The target is the bacterial tRNA threonylcarbamoyladenosine biosynthesis protein TsaE: MIVFKQSLKISKEIYKSNSPSQTQKIAAGLAAKIKSGVIALTGSLGAGKTTFTQGFAKGLGITEKVASPTFMLIRQHPIPKLEKNLYHIDLYRLEDPIDIKSLGIEEIINNPENLSLIEWAEKIKDQLPQNTIFVNIKIIAGEKRVIEVESGLV

The starting binder is a 125-residue nanobody: QVQLQESGGGLVQAGGSLRLSCAASGRTSSIRVMGWFRQAPGKEREFVAAIYIETGRTKYVDSVKGRFTISRDNSKNTVYLEMNSLKPEDTAVYYCGAFVLDTSSSGKITVGDYWGQGTQVTVSS

Predicted starting complex, target first:
């Protein structure tokens, strides 16, 4: 499974999920391989972006509750056993991309040692680093999802 | 660390006005956004208004547009919420919030949310 999940070859990996717990398991597997950079989550409302985020955080060993940031758009979570944070960014309520500068989002995502997971990342697609990993979550039916993982380096 | 102190809540009749204040202290140079949320009994805390400290840009929830105005003083350490044409549905505990981003001399970035203890606004019919 290393070759299938290795994004260093700039490939598209496709996962099928039948439940929120499977979505979290897929996310935890990705967290085992990615320790820095930007992960951009895309998909419609209710697709499971926050469920994915919770699984990713769990895969890093984060035990505190991970809920979507609201007004402030950004939360940080210390990663156990590492001297760094997961930055959880939720752009659902972002109305104007010009405001990402005032919030310091560019400072966070352009530091290559930071680890960031961005929900609704399509709102700032043009500001994402070139090596961003894109995770698109598609609703198929009921609880079934297709999760596409793609490197931004092509 | 940032501390927030709200004031200006109270009881007012429908159609009346109140002015809320929120004074920030501590590491205030790190504050990027200040704003107001409110929580009615049995409901989740909801966004009301925000101001970006550096630029002065403002945002409001639709239900208060044209009635509420957020502003800041010259020091940028105090923000105000002027609430006009108050309605019974505006009754809530109003919380001041601040978003902070701090960059250390080593380049490490920390972010955080800070909240006041809240001030009650009651609008009687």
């Amino acid at each position: 499974m290393i070759v299938f999940k290795q994004s260093l070859k700039i490939s598209k990996e496709i996962y099928k999920s039948n439940s929120p717990s499977q979505t979290q398991k897929i996310a935890a597997g990705l967290a085992a391989k990615i320790k820095s950079g930007v992960i951009a989550l895309t998909g419609s409302l209710g697709a499971g972006k926050t469920t994915f985020t919770q699984g990713f955080a769990k895969g890093l060993g984060i035990t505190e509750k991970v809920a979507s940031p609201t007004f402030m758009l950004i939360r940080q979570h210390p990663i156990p056993k590492l001297e760094k944070n997961l930055y959880h960014i939720d752009l659902y309520r972002l109305e104007d991309p010009i405001d990402i500068k005032s919030l310091g989002i560019e400072e966070i995502i352009n530091n290559p040692e930071n680890l960031s997971l961005i929900e609704w990342a399509e709102k700032i697609k043009d500001q994402l680093p070139q090596n961003t990993i894109f995770v698109n979550i598609k609703i198929i039916a009921g609880e079934k999802r297709v999760i596409e993982v793609e490197s931004g380096l092509v | 660390q940032v501390q927030l102190q709200e004031s200006g809540g109270g009881l007012v009749q429908a159609g009346g006005s109140l002015r809320l204040s929120c004074a920030a202290s501590g590491r205030t140079s790190s504050i990027r956004v200040m704003g107001w949320f409110r929580q009615a009994p049995g409901k989740e805390r909801e966004f009301v208004a925000a101001i970006y400290i550096e630029t002065g840009r403002t945002k409001y929830v639709d239900s208060v547009k044209g009635r509420f105005t957020i502003s800041r003083d010259n020091s940028k350490n105090t923000v105000y919420l002027e609430m006009n044409s108050l309605k019974p549905e505006d009754t809530a505990v109003y919380y001041c919030g601040a978003f902070v981003l701090d960059t250390s001399s080593s380049g490490k970035i920390t972010v955080g949310d800070y909240w006041g203890q809240g001030t009650q606004v009651t609008v009687s019919s």

The site on TsaE has a hydrophobic patch formed by Phe71, Met72, Ile74 and Leu103, a strand carrying Arg75 and Gln76, and an acidic border that includes Asp96, Asp99 and Glu107. The nanobody meets Asp96 and Asp99 with CDR2, covers Phe71 largely with framework residues, and lays CDR3 across the patch and along the strand. Numbering is sequential along each chain and follows no antibody scheme. All structures and effects on binding are computed, not measured.

Round 1 makes the CDR3 replacement Phe99→Tyr, and predicted affinity rises. Either ring rests against the target's Met72, Ile74 and Leu103, but the tyrosine also forms a hydrogen bond to the Leu103 backbone. Adding a polar anchor without giving up packing probably explains the gain. This design becomes the current lead.

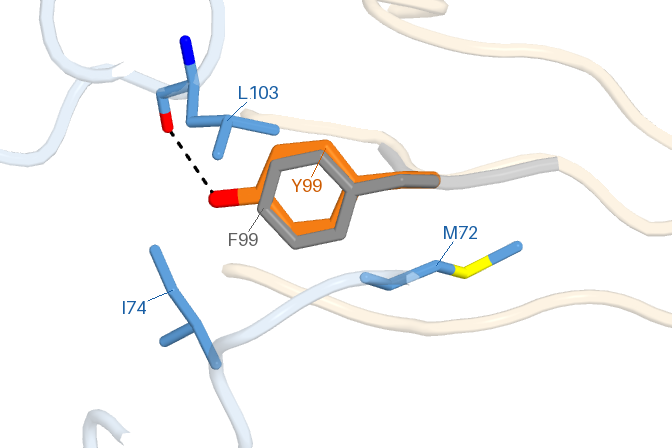
Phe99→Tyr, with the old side chain gray, the new one orange, and the target's Met72, Ile74 and Leu103 blue. In every panel, a dashed line is a polar contact in that particular model; the text goes by what most predictions agree on, which may be fewer bonds.

In round 2, Tyr52→Leu + Val111→Leu is predicted to be deleterious. In CDR2, Leu52 keeps the target's Asp99 and Leu103 but no longer reaches Ser102. In CDR3, Leu111 adds contact with target Ile74, while nearby Ile109 loses its hold on target Tyr87 and Glu107. Either replacement could be responsible.

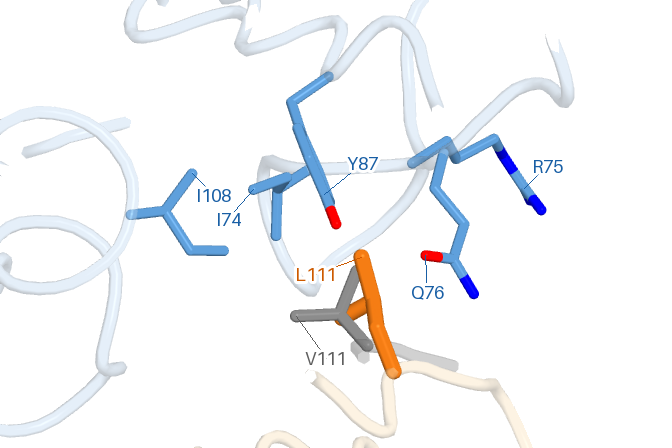
Val111→Leu beside the target's Ile74, Gln76 and Tyr87.

Round 3 tries Tyr52→His + Asp113→Asn, and predicted affinity falls. His52 hydrogen-bonds to the target's Asp99 and Ser102, and Asn113 in CDR3 to the backbone of target Ile74. These new bonds may not repay the loss of the tyrosine's packing against target Ser102 and Leu103.

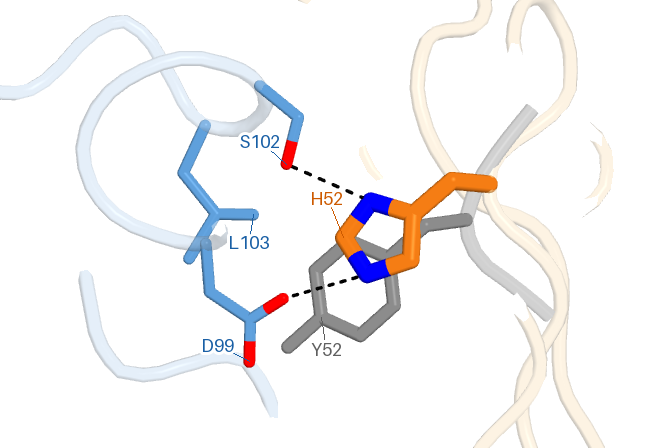
Tyr52→His with the target's Asp99, Ser102 and Leu103.

With Arg32→Tyr, in round 4, the nanobody is far less likely to bind, by the model. Arg32, in CDR1, donates a hydrogen bond to the backbone of target Ser102, whereas the variant cannot be placed reliably. A rigid, neutral ring seems a poor substitute for a flexible cation near this acidic surface.

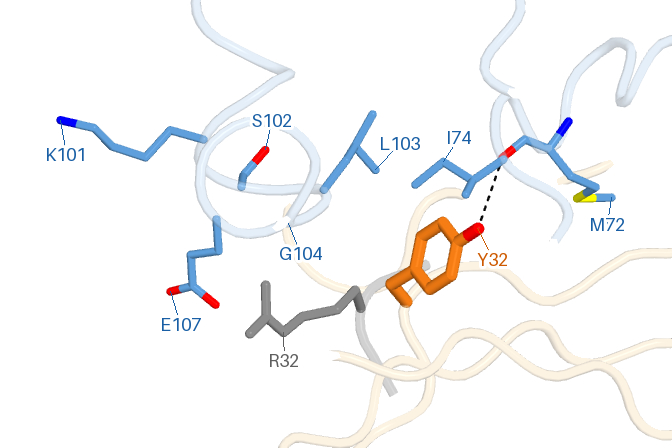
Arg32→Tyr near the target's Ser102, Leu103 and Glu107.

Round 5 combines Gly35→Glu + Tyr99→Leu + Thr110→Leu, and predicted affinity falls sharply. No dependable complex emerges, so the causes are uncertain. Leucine cannot make Tyr99's side-chain hydrogen bond, and Glu35 would put bulk and charge where a CDR1 glycine grazes the target's Phe71.

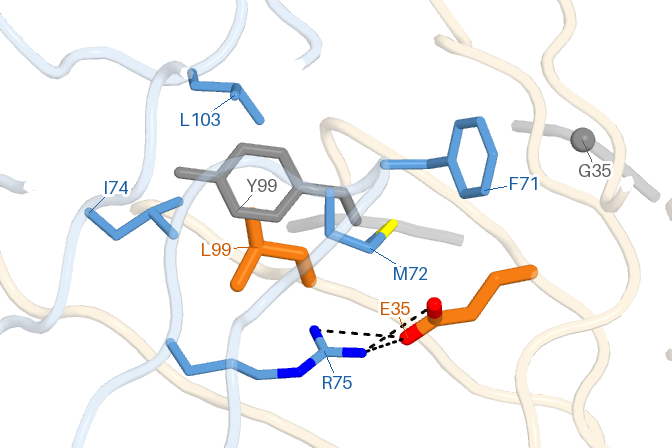
Tyr99→Leu and Gly35→Glu near the target's Phe71, Met72 and Leu103.

Round 6 brings Gly107→Thr + Thr110→Asn + Asp113→Tyr, all in CDR3, and the set is predicted to be beneficial. Tyr113 extends the aspartate's contact with target Met72 to Ile74 and Arg75, and hydrogen-bonds to the Ile74 backbone. Asn110 turns a glancing contact with target Gln76 into a hydrogen bond, while Thr107 stays peripheral. The credit cannot be divided, and all three enter the current lead.

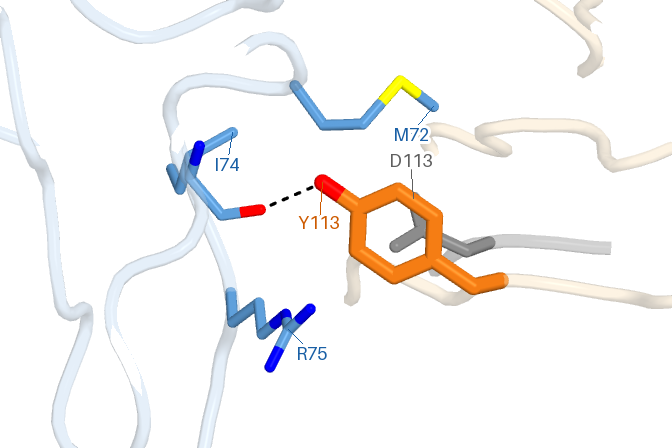
Asp113→Tyr beside the target's Met72, Ile74 and Arg75.

For Arg57→Ile + Leu101→Asp + Ile109→Thr, in round 7, predicted affinity is much lower. The binding mode is unresolved. Removing Arg57 from CDR2 forfeits salt bridges to the target's Asp96 and Asp99, and the aspartate added to CDR3 may be repelled by the acidic border.

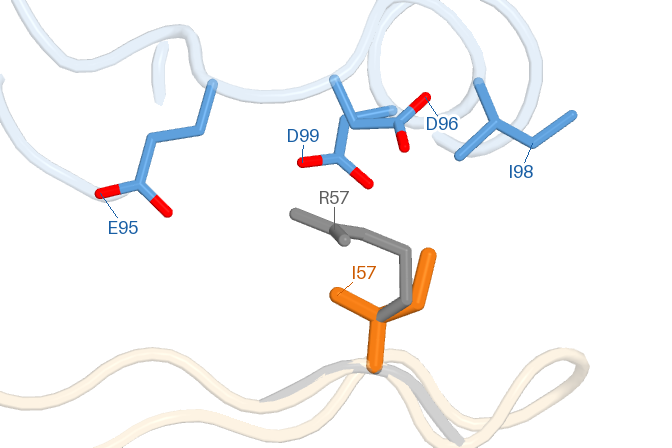
Arg57→Ile, overlaid on the earlier pose, with the target's Asp96 and Asp99.

Round 8 pairs Lys59→Asp + Tyr99→Phe, which is predicted to be strongly deleterious. In CDR2, Lys59 bonds to the backbone of target Arg93 and forms a salt bridge with target Asp99; the aspartate offers only a salt bridge to Arg93. Phe99 loses hold of target Leu103, and the nanobody shifts. Round 1 suggests that the missing hydroxyl accounts for part of the cost.

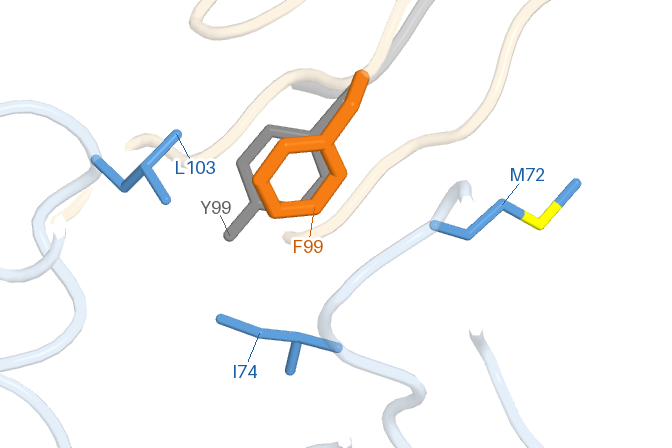
Tyr99→Phe with the target's Met72, Ile74 and Leu103.

Round 9 tests Val111→Glu alone, and predicted affinity falls steeply. Val111 lies against the target's Gln76 and holds it through a backbone hydrogen bond. The variant has no trustworthy placement, perhaps because a carboxylate is costly to bury against this strand.

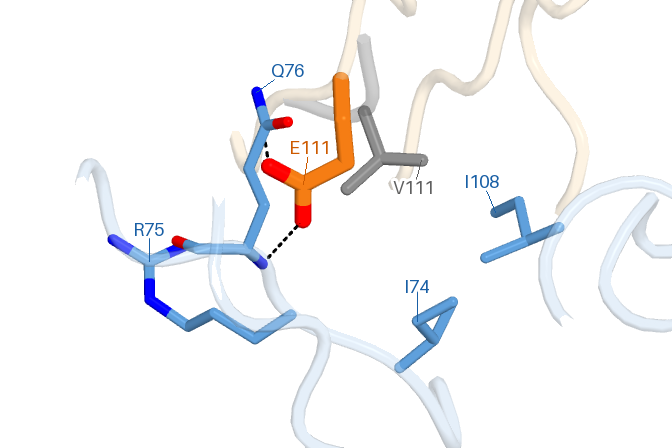
Val111→Glu near the target's Ile74, Gln76 and Ile108.

The round 10 variant, Lys59→Asn + Ile109→Glu + Tyr113→Ile, is less likely to bind, by the model. Asn59 trades the lysine's interactions for a hydrogen bond to target Glu95. Glu109 gains a bond to target Asn114 but leaves Glu107, and Ile113 retains only target Met72. The losses plausibly outweigh the new bonds.

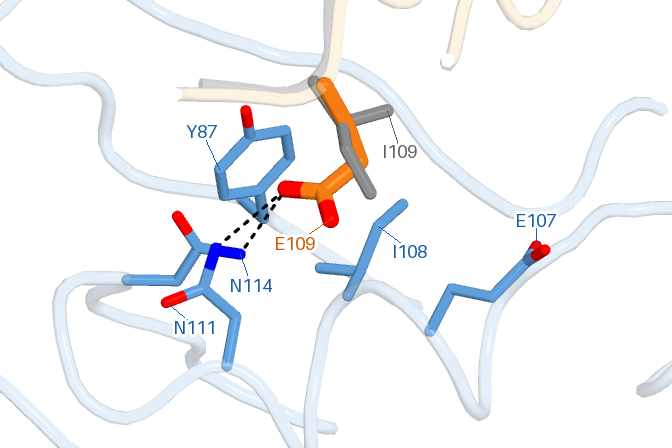
Ile109→Glu among the target's Tyr87, Glu107, Ile108 and Asn114.

In round 11, Tyr52→Arg is predicted to be highly deleterious. The tyrosine sits against the target's Asp99, Ser102 and Leu103, and no convincing complex forms with arginine. A cation might seem suited to that aspartate, but the shape of the ring appears to matter more.

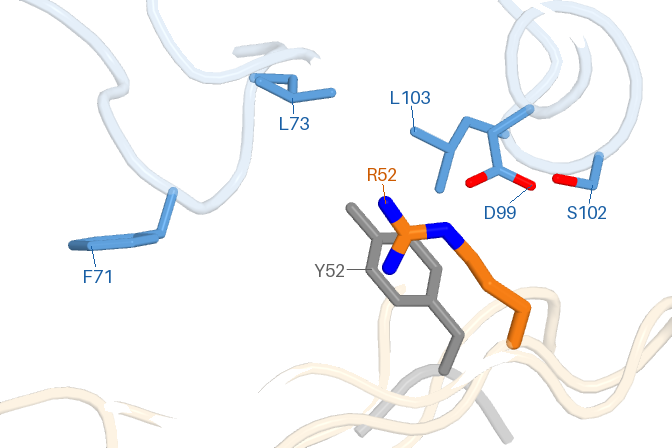
Tyr52→Arg near the target's Asp99, Ser102 and Leu103.

Round 12 introduces Tyr52→His + Leu101→Met, and predicted affinity is far lower. His52 keeps the tyrosine's partners and bonds to target Ser102, while Met101 reaches target Gly104 and Ile108. The nanobody moves on the site, but these local contacts do not explain the loss.

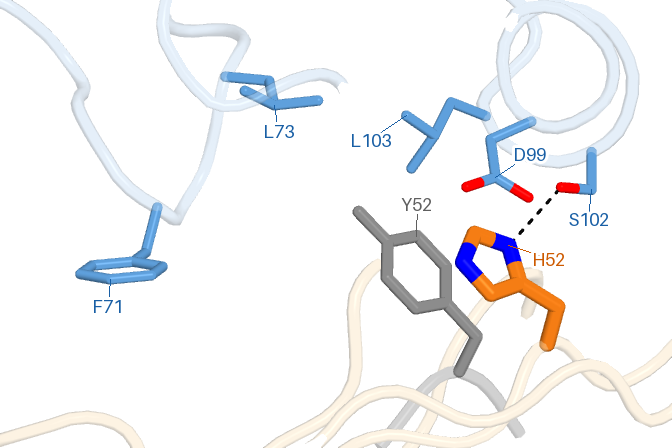
Tyr52→His beside the target's Phe71, Asp99, Ser102 and Leu103.

After Leu101→Ile + Asn110→Thr, in round 13, predicted affinity falls. Ile101 settles against target Gly104, which the leucine only brushes, but Thr110 gives up the hydrogen bond to target Gln76. That lost bond is a plausible cause, though it is not tested alone.

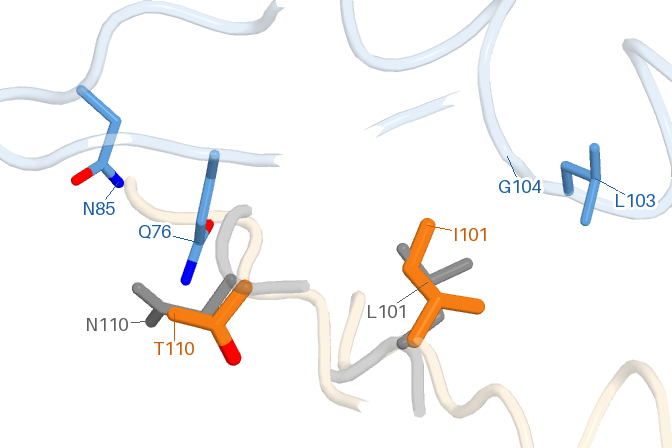
Leu101→Ile and Asn110→Thr with the target's Gln76, Leu103 and Gly104.

Round 14 makes Leu101→Tyr + Ile109→Met, and the design is more likely to bind, by the model. Where leucine skims the surface, Tyr101 covers the target's Leu103, Gly104, Glu107 and Ile108 and hydrogen-bonds to Glu107. Met109 leaves target Glu107 and Ile108 for Gln76 and Pro78, and the backbone bond to target Tyr87 is lost. The two may cooperate, with the ring occupying surface that the isoleucine vacates. Both join the current lead.

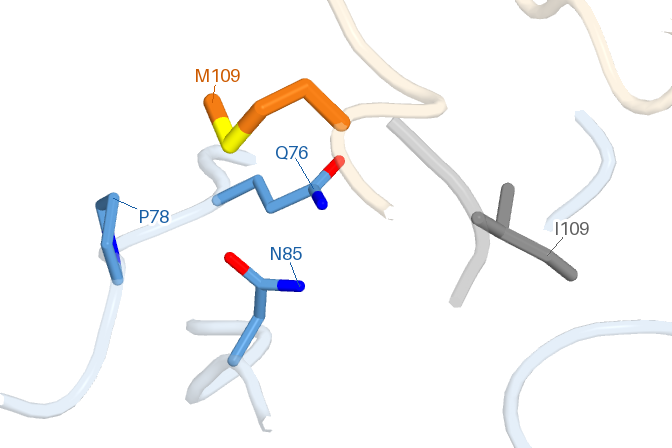
Ile109→Met, with the old binder overlaid on the new pose, near the target's Gln76, Pro78 and Asn85.

Round 15 tries Arg32→Met + Val33→Ile + Tyr101→Trp, and predicted affinity falls a long way. The variant's contacts cannot be assigned with confidence. It lacks both the arginine that bonds to target Ser102 and the hydroxyl that bonds to target Glu107, and either could matter.

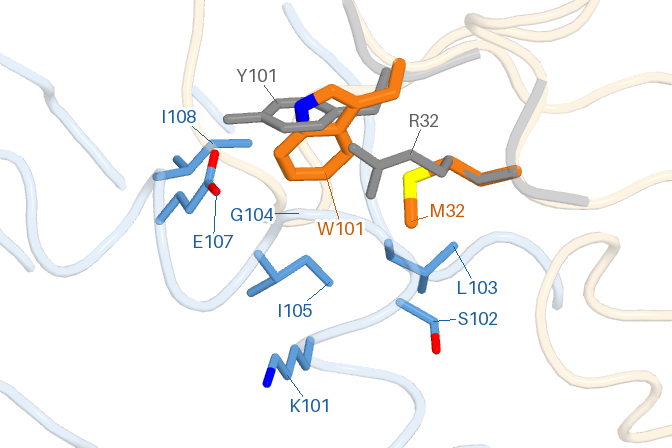
Tyr101→Trp and Arg32→Met, overlaid on the earlier pose, with the target's Ser102, Leu103 and Glu107.

In round 16, Arg57→Pro + Tyr101→Lys + Thr103→Arg is predicted to be severely deleterious. No reliable arrangement is found. Extra positive charge near target Glu107 apparently cannot make up for removing the binder's Tyr101 ring and Arg57 salt bridges, and proline may also distort CDR2.

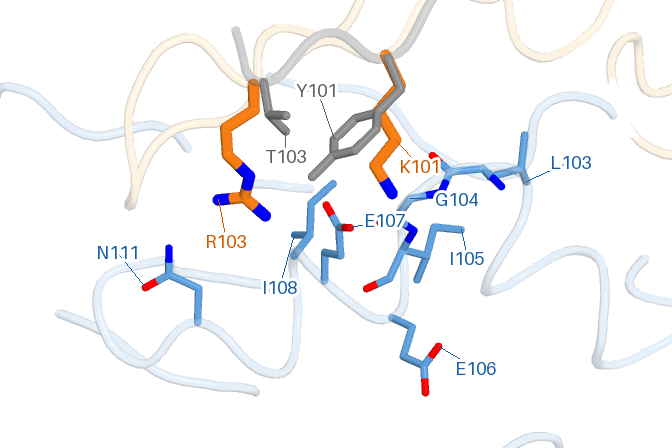
Tyr101→Lys and Thr103→Arg, overlaid on the earlier pose, near the target's Gly104, Glu107 and Ile108.

Round 17 tests Thr107→Gly + Lys108→Arg + Tyr113→Asp, and predicted affinity is much lower. Asp113 gains a salt bridge to target Arg75 but loses the bond to the backbone of target Ile74. Arg108 does not keep the lysine's backbone bonds to target Gln76 and Asn85. A looser grip along the strand is the likely cost.

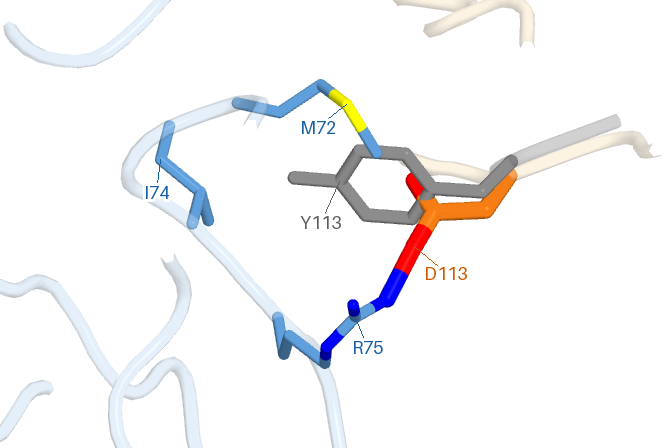
Tyr113→Asp beside the target's Met72, Ile74 and Arg75.

The best design overall is the lead from round 14: QVQLQESGGGLVQAGGSLRLSCAASGRTSSIRVMGWFRQAPGKEREFVAAIYIETGRTKYVDSVKGRFTISRDNSKNTVYLEMNSLKPEDTAVYYCGAYVYDTSSSTKMNVGYYWGQGTQVTVSS

It carries Phe99→Tyr + Leu101→Tyr + Gly107→Thr + Ile109→Met + Thr110→Asn + Asp113→Tyr, all in CDR3. Its predicted affinity is much higher than that of the starting nanobody, although the modelled interface is only moderately certain.

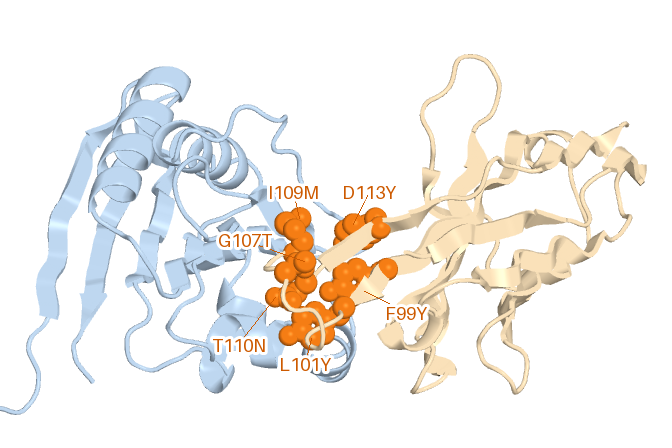
The final complex, with the target pale blue, the binder pale orange, and the changed side chains as orange spheres.

Against this target, the predictions favor tyrosines that both pack and hydrogen-bond: binder position 99 on target Leu103, position 101 on target Glu107, and position 113 on target Met72 and Ile74. Only the benefit at 99 is shown in isolation. They also favor a CDR3 that follows the target's Gln76 strand, with backbone bonds from Lys108, Asn110 and Val111 and packing from Met109. Elsewhere on the binder, they favor keeping the Tyr52 ring and the cations Arg32, Arg57 and Lys59 along the acidic border, while framework Phe37 and Phe47, never varied, cover target Met72 and Phe71.

The clearest things to avoid in the binder are tyrosine at 32, arginine at 52 and glutamate at 111, each predicted to be very costly alone. More broadly, every variant that gives up one of the interface tyrosines has lower predicted affinity, even when it gains a hydrogen bond or salt bridge in exchange.